Shaping a minibinder against the ribonuclease VapC

We start with a small, largely helical binder of 64 residues, placed against the ribonuclease VapC from Planctomycetota, or possibly one domain of that protein.

Here is the target: MNPCFGDTSYFLAMLIPSDVNHAAAMRWARVNRRPIISTEYVVVEVGNFLSPPRTRRLLVRFMDTLRSSHRFSLIPASSDLLERGIRLYEDRSDKSWSLTDCISFVVMRERDISEALTGDRHFEQAGFRALLKQAP

And here is the starting binder: QKLNSEEQFDDFLFKLVWLGNHQAYELAGGTSLKDFVDLMKEKYAEEHVEDFIKRNPKFYAQFQ

The two are predicted to dock like this:
């Protein structure tokens, strides 16, 4: 099966039932059997969002879950990846893409991944399918 | 979001579902694992939740 990319908005939607994307994430979770690839930069964003005391314990459980699954692959942070992400960020000064999104797009291009579990329209602007915006 | 017999989560994804629901249960003041499991059985079909717990005892132990 071809992998899909797991974005910050997907993981937060799964972990926070009140999230605006929760229902869409659940619909995809029922049917999606594809491997999921993400990056350590996405994990940093999830961790930053969960930093308040009430949700801090959730990050540790989330990380344990990611580490224990062979369905999920996490691409490590590296200077090379960061620099390539920054280059895309600079080249597209006409866009409002976050640095994390730019890094995600670099990864997706490199690995021929055309679909992301995300509710973020920036993925569509970059030429990818934003799966949470579509029915499965 | 009830599952039918042809729809089921992979264990990785259901762990994420479980984490999210358990966090919401705690934030609403819930303290009983038995009551939480009963809520999950109502939402996601009893047999699927029972089988998930049997397949994932180390994960489940985190909540005891």
């Amino acid at each position: 099966m071809n992998p899909c990319f797991g974005d910050t908005s997907y993981f937060l939607a799964m972990l926070i039932p009140s999230d605006v994307n929760h229902a869409a994430a659940m619909r995809w979770a029922r049917v999606n059997r594809r491997p999921i690839i993400s990056t350590e930069y996405v994990v940093v964003e999830v961790g930053n969002f969960l930093s308040p005391p009430r949700t801090r314990r959730l990050l540790v459980r989330f990380m344990d879950t990611l580490r224990s699954s062979h369905r999920f692959s996490l691409i490590p942070a590296s200077s090379d990846l960061l620099e390539r992400g920054i280059r895309l960020y600079e080249d597209r000064s006409d866009k409002s893409w976050s640095l994390t999104d730019c890094i995600s797009f670099v990864v997706m291009r490199e690995r021929d991944i055309s679909e992301a579990l995300t509710g973020d329209r920036h993925f569509e602007q970059a030429g990818f399918r934003a799966l949470l915006k579509q029915a499965p | 979001q009830k599952l039918n017999s042809e729809e089921q989560f992979d264990d990785f994804l259901f762990k994420l579902v479980w984490l999210g629901n358990h966090q919401a249960y705690e934030l609403a003041g819930g303290t009983s694992l038995k009551d939480f499991v009963d809520l999950m059985k109502e939402k996601y079909a009893e047999e699927h939740v029972e089988d998930f717990i049997k397949r994932n005892p180390k994960f489940y132990a985190q909540f005891q």

The binder lays its second helix across a mostly helical face of the target. Along that helix, F12, L16 and L19 meet a nonpolar stretch that includes the target's M14, L15, L58, F62 and L66. In the loop before the helix, the binder's F9 rests on the target's M26, A29 and R30, and its D10 forms a salt bridge with the target's R71. At the far end, the binder's Q23, E26 and L27 face the target's R54, T55 and R57.

Every structure and outcome we discuss is computed by modelling the complex, and none is measured. Each variant is built on the best design so far, which I call the current lead, and is compared with it. Mutations are always in the binder.

We begin with L16Y+Q23I. All told, this variant is predicted to bind the target much more weakly. In the starting design, L16 sits against the target's M14, F62 and T65, while Q23 hydrogen bonds to the backbone of the target's R54. Tyrosine brings bulk and a hydroxyl to a nonpolar site, and isoleucine has no side-chain group for that hydrogen bond. Either could be costly, but the variant finds no reliable placement on the target, so we have no new contacts to inspect. We keep the starting design.

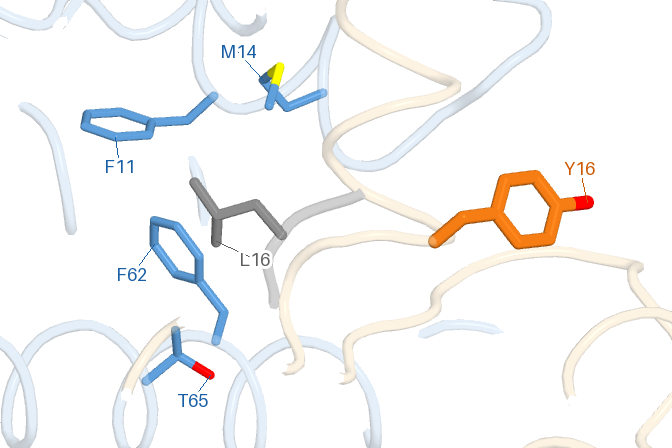
L16Y, laid onto the earlier design's pose, beside the target's F11, M14, F62 and T65, with the old side chain gray, the new one orange and the target's residues blue. Here and below, any dashes link polar atoms that lie close in one sampled model; the text counts only contacts that most of the models share.

Consider L13N. Relative to the current lead, the predicted affinity is raised by a large margin. Leucine here simply leans on the target's A29. Asparagine keeps that contact and adds hydrogen bonds to the target's Y10 and to the backbone of A29. Nearby, the binder's F12 now reaches the target's I36 and its D10 reaches R33, although its L16 loses T65. The likely lesson is that this spot offers polar partners that a leucine leaves unused. This variant becomes the current lead.

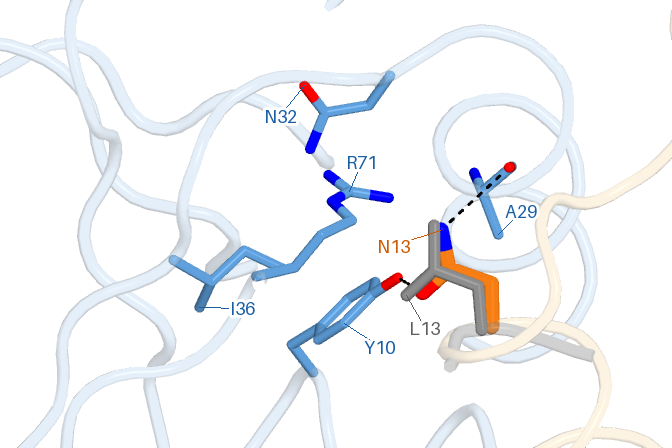
L13N among the target's Y10, A29, N32, I36 and R71.

The binder is next changed by Q1N+F9P. What follows for predicted binding is enhancement. Position 1 makes no lasting contact with either side chain. Proline at 9 touches the same target residues as phenylalanine did, M26, A29 and R30, and the binder's N13 actually loses its hydrogen bond to the A29 backbone. So the contacts do not explain the gain. Proline may stiffen the loop in a useful shape, but we cannot separate the two mutations. Both are carried forward.

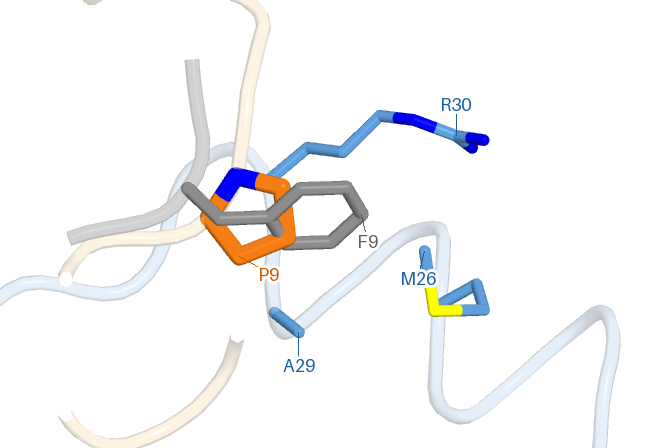
F9P against the target's M26, A29 and R30.

All told, the D10A+E26R variant is expected to bind far more weakly. D10 lies against the target's R33 and R71, pairing its negative charge with R71, whereas alanine only grazes A29 and R30. The binder's P9 also slips off those two residues, and new hydrogen bonds from its E7 to the target's S69 and H70 do not make up the difference. E26 by now only brushes the target's R57, and arginine there finds no steady partner. Removing two negative charges beside an arginine-rich surface is a plausible cause, and we keep neither mutation.

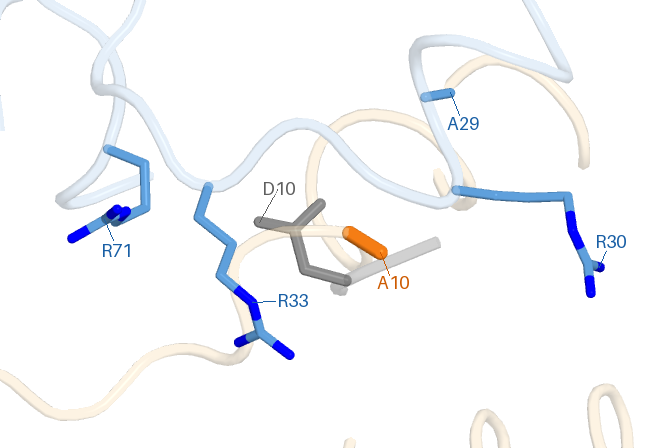
D10A near the target's A29, R30, R33 and R71.

Consider L19V+F59Y. Predicted affinity is sharply lowered against the current lead. L19 rests on the target's L15, L58 and R61, while F59, in the binder's fifth helix, hardly meets the target's T65. Valine is shorter and less comfortable in a helix, so it may leave the leucine's space unfilled, and the added hydroxyl at 59 could also disturb the binder's own packing. With no dependable model of the bound variant, these remain guesses. The current lead stays.

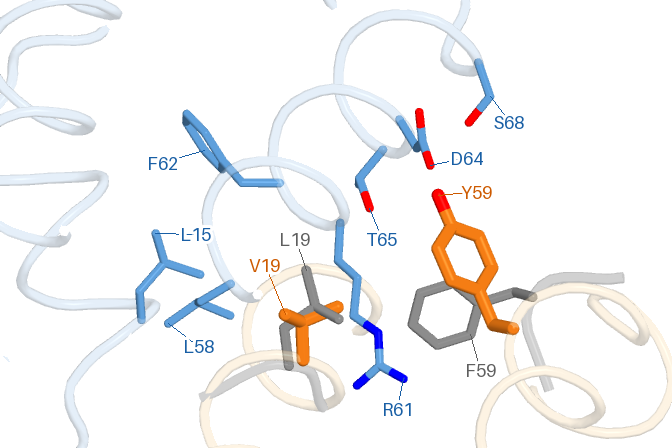
L19V and F59Y, laid onto the earlier design's pose, with the target's L15, L58, R61, F62 and T65.

Now the binder is changed by F12Y+L16M, and what follows is a large impairment of predicted binding. F12 nestles among the target's I36, T65, L66, S69 and F72. Tyrosine keeps S69 and F72 and touches R71, but gives up I36, T65 and L66, as though its hydroxyl cannot be accommodated there. Methionine at 16 retains the leucine's partners, the target's F11, M14 and F62, and adds F72. The lost contacts point toward position 12, though the pairing prevents a firm verdict. Both mutations are dropped.

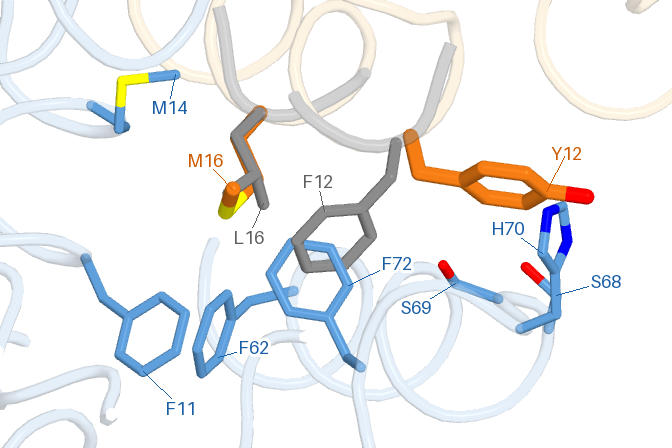
F12Y and L16M with the target's F11, M14, F62, S69 and F72.

All told, the N4D variant is predicted to bind about as strongly as the current lead. Position 4 is in the binder's first helix, and neither asparagine nor aspartate holds a contact with the target. An extra negative charge seems to do little without a partner in reach, and we leave N4 in place.

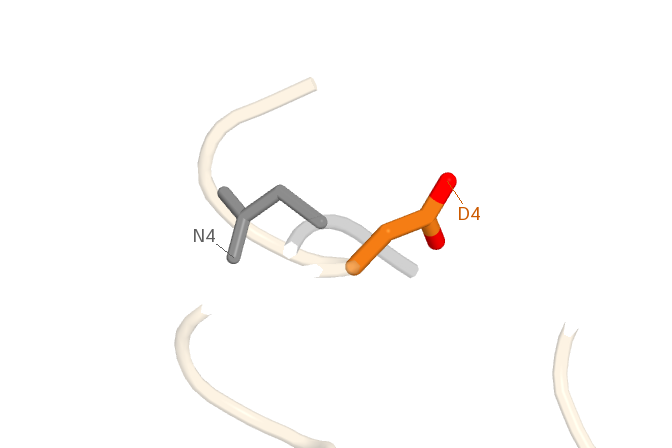
N4D, with no target residue close enough to be drawn.

Consider K15H+L16I. Compared with the current lead, the modelled affinity is lowered. Histidine at 15 lies on the target's T65, just as lysine does. Isoleucine at 16 keeps the target's F11, M14 and F62 and picks up L15, while the binder's L19 loses that same L15. Branching close to the backbone may disturb how these neighbours share the surface, though the histidine could contribute too. We keep K15 and L16.

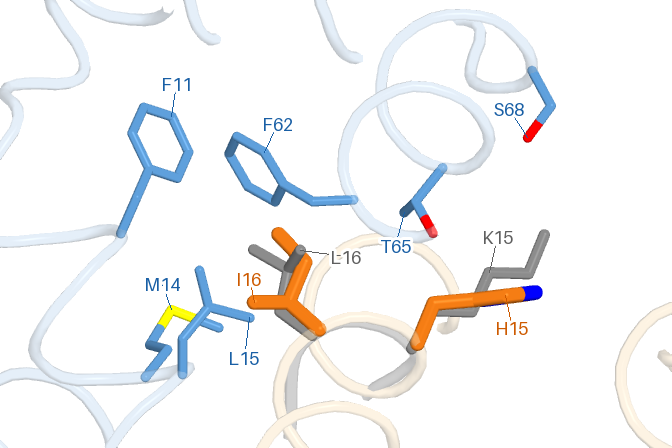
L16I and K15H with the target's F11, M14, L15, F62 and T65.

The binder is changed by H22Y. For predicted binding, there is essentially no net effect. Both rings only skim the target's R61, so this position on the second helix appears too peripheral for the larger ring to matter. The current lead is unchanged.

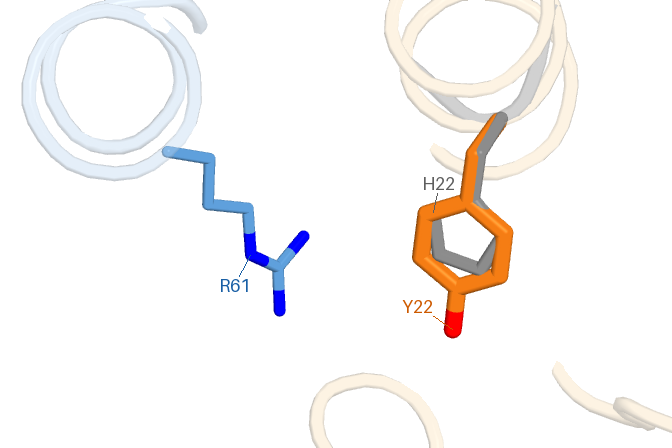
H22Y beside the target's R61.

All told, the Q62R variant is expected to bind much as the current lead does. Q62, near the binder's C terminus, uses its backbone to hydrogen bond with the target's R61. With arginine, that bond gives way to a salt bridge with the target's D64. This looks like an even trade, and it reminds us that a new salt bridge need not be a gain. We stay with Q62.

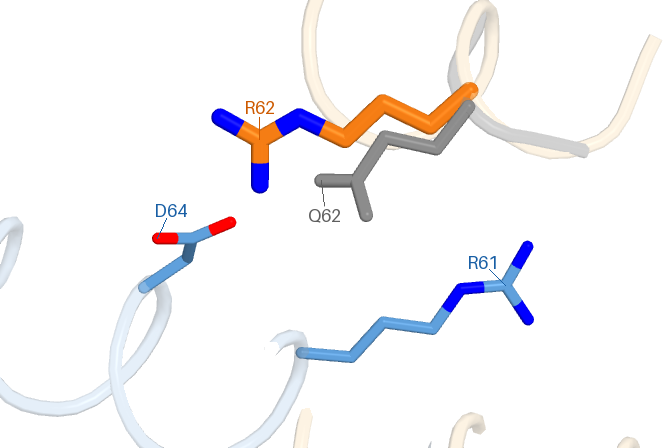
Q62R with the target's R61 and D64.

Consider N21Q+L27E. Here the predicted affinity is raised relative to the current lead. Position 21 just grazes the target's P17, before and after. L27 lies against the target's R54, and glutamate turns that contact into a salt bridge, a natural match for an arginine. The binder's L19 also gains the target's F62. The charge pair is the more visible explanation, but neither mutation is tested alone. Both go into the new current lead.

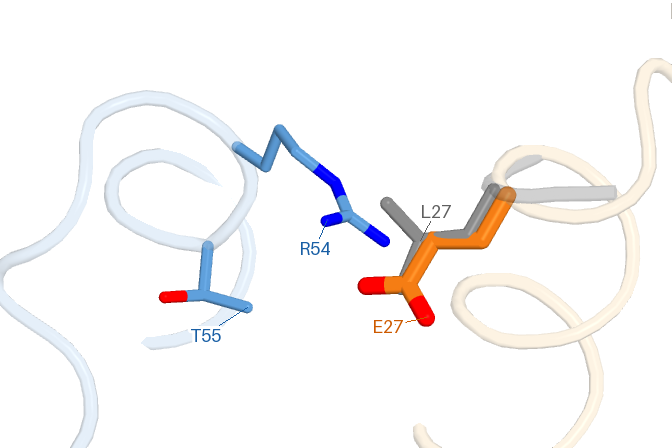
L27E with the target's R54 and T55.

The binder is then changed by D10S+V17I. What follows is impairment of predicted binding. Serine loses the aspartate's salt bridge to the target's R71 and makes only glancing contact with A29 and R33. The binder's P9 also leaves A29, and its F12 leaves R71. Isoleucine at 17 keeps the valine's contact with the target's M26 and adds M14, and the binder's N13 regains its bond to the A29 backbone. As with alanine, giving up D10 accompanies a decline, which suggests its charge matters, although each time another mutation comes along. Neither is kept.

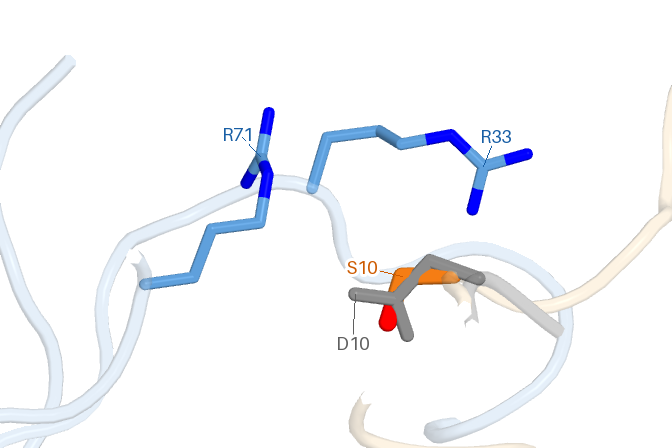
D10S near the target's R33 and R71.

All told, the L19F variant is predicted to bind more weakly. Leucine fits among the target's L15, L58, R61 and F62, whereas phenylalanine holds on to R61 alone. The binder's Q23 also loses the target's T55, and its Q62 loses the hydrogen bond to R61, while N13 and L16 find some new contacts. Together with the valine variant, this suggests that the site wants leucine's particular size and shape. L19 stays.

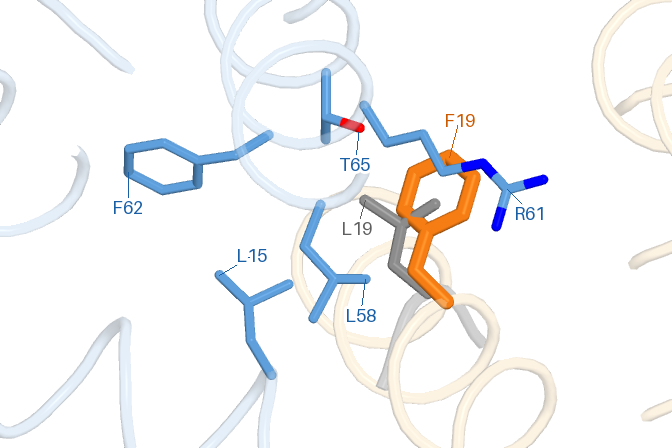
L19F with the target's L15, L58, R61, F62 and T65.

Consider E27Q+Y44M. Relative to the current lead, predicted affinity drops a long way. Neutral glutamine gives up the salt bridge and only brushes the target's R54 and T55. In the binder's third helix, Y44 lightly touches the target's M26, and methionine lightly touches R30 instead. Meanwhile the binder's Q8 loses its backbone hydrogen bond to the target's R33, and P9 leaves A29 and R30. Since earlier leads manage with an uncharged leucine at 27, the salt bridge may be only part of the story, and Y44 may help support the loop. We discard both mutations.

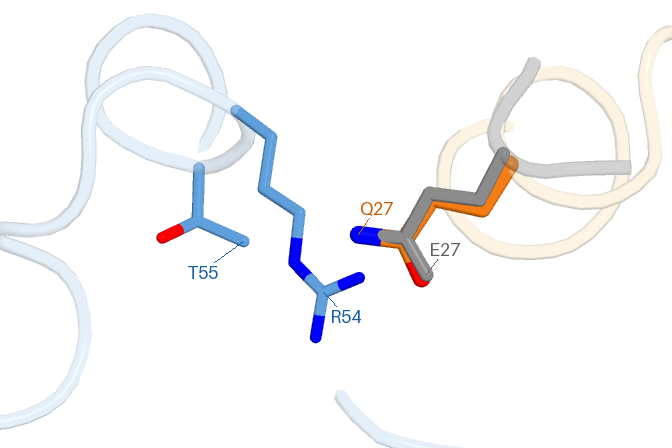
E27Q with the target's R54 and T55.

The binder is changed by L16E. The consequence for predicted binding is severe impairment. Glutamate touches the same target residues as leucine, F11, M14 and F62, but these nonpolar side chains offer nothing to compensate a charge taken out of water, and that is the probable cost. The binder's Q8 and F12 also lose the target's R33 and R71, respectively. Notice that the same neighbours can mean very different chemistry. We keep L16.

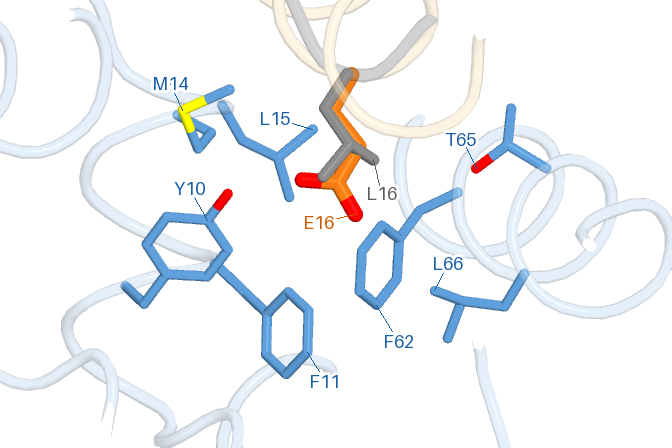
L16E among the target's F11, M14, L15 and F62.

All told, the E6K variant is expected to bind about the same as the current lead. Like position 4, position 6 sits in the first helix with no steady target contact, which probably explains why even a charge reversal passes unnoticed. It is not carried forward.

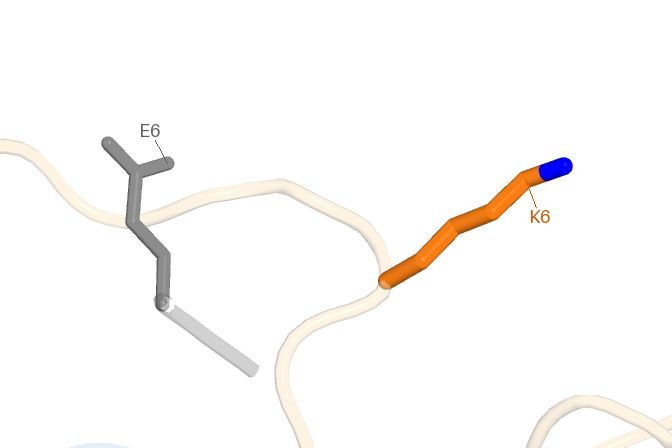
E6K, with the old binder laid onto the new pose and no target residue close enough to be drawn.

The best design overall therefore carries Q1N+F9P+L13N+N21Q+L27E. It is predicted to bind far more strongly than the start, and its interface is modelled with confidence.

Its sequence is: NKLNSEEQPDDFNFKLVWLGQHQAYEEAGGTSLKDFVDLMKEKYAEEHVEDFIKRNPKFYAQFQ

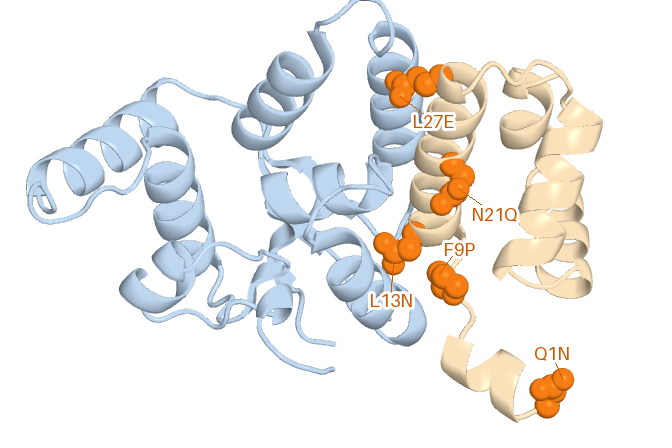
The whole final complex, with the target pale blue, the binder pale orange and the side chains that differ from the start as orange spheres.

So what does this target want? The predictions favor a closely fitted nonpolar core on the binder's second helix: phenylalanine at 12 against the target's I36, L66 and F72, leucine at 16 against F11, M14 and F62, and leucine at 19 against L15, L58 and F62. Beside that core they favor asparagine at 13, hydrogen bonded to the target's Y10, which is the clearest gain from a single mutation.

Around the edges, they favor acidic side chains at binder positions 10 and 27 for the target's R71 and R54, glutamine at 23 for the R54 backbone, and proline at 9 against A29 and R30, though all of that evidence comes from paired mutations. They argue against a charge at 16 or an aromatic ring at 19, and more tentatively against other reshaping of the core or stripping away those acids. The substitutions tried at binder positions 4, 6, 22 and 62 make little predicted difference.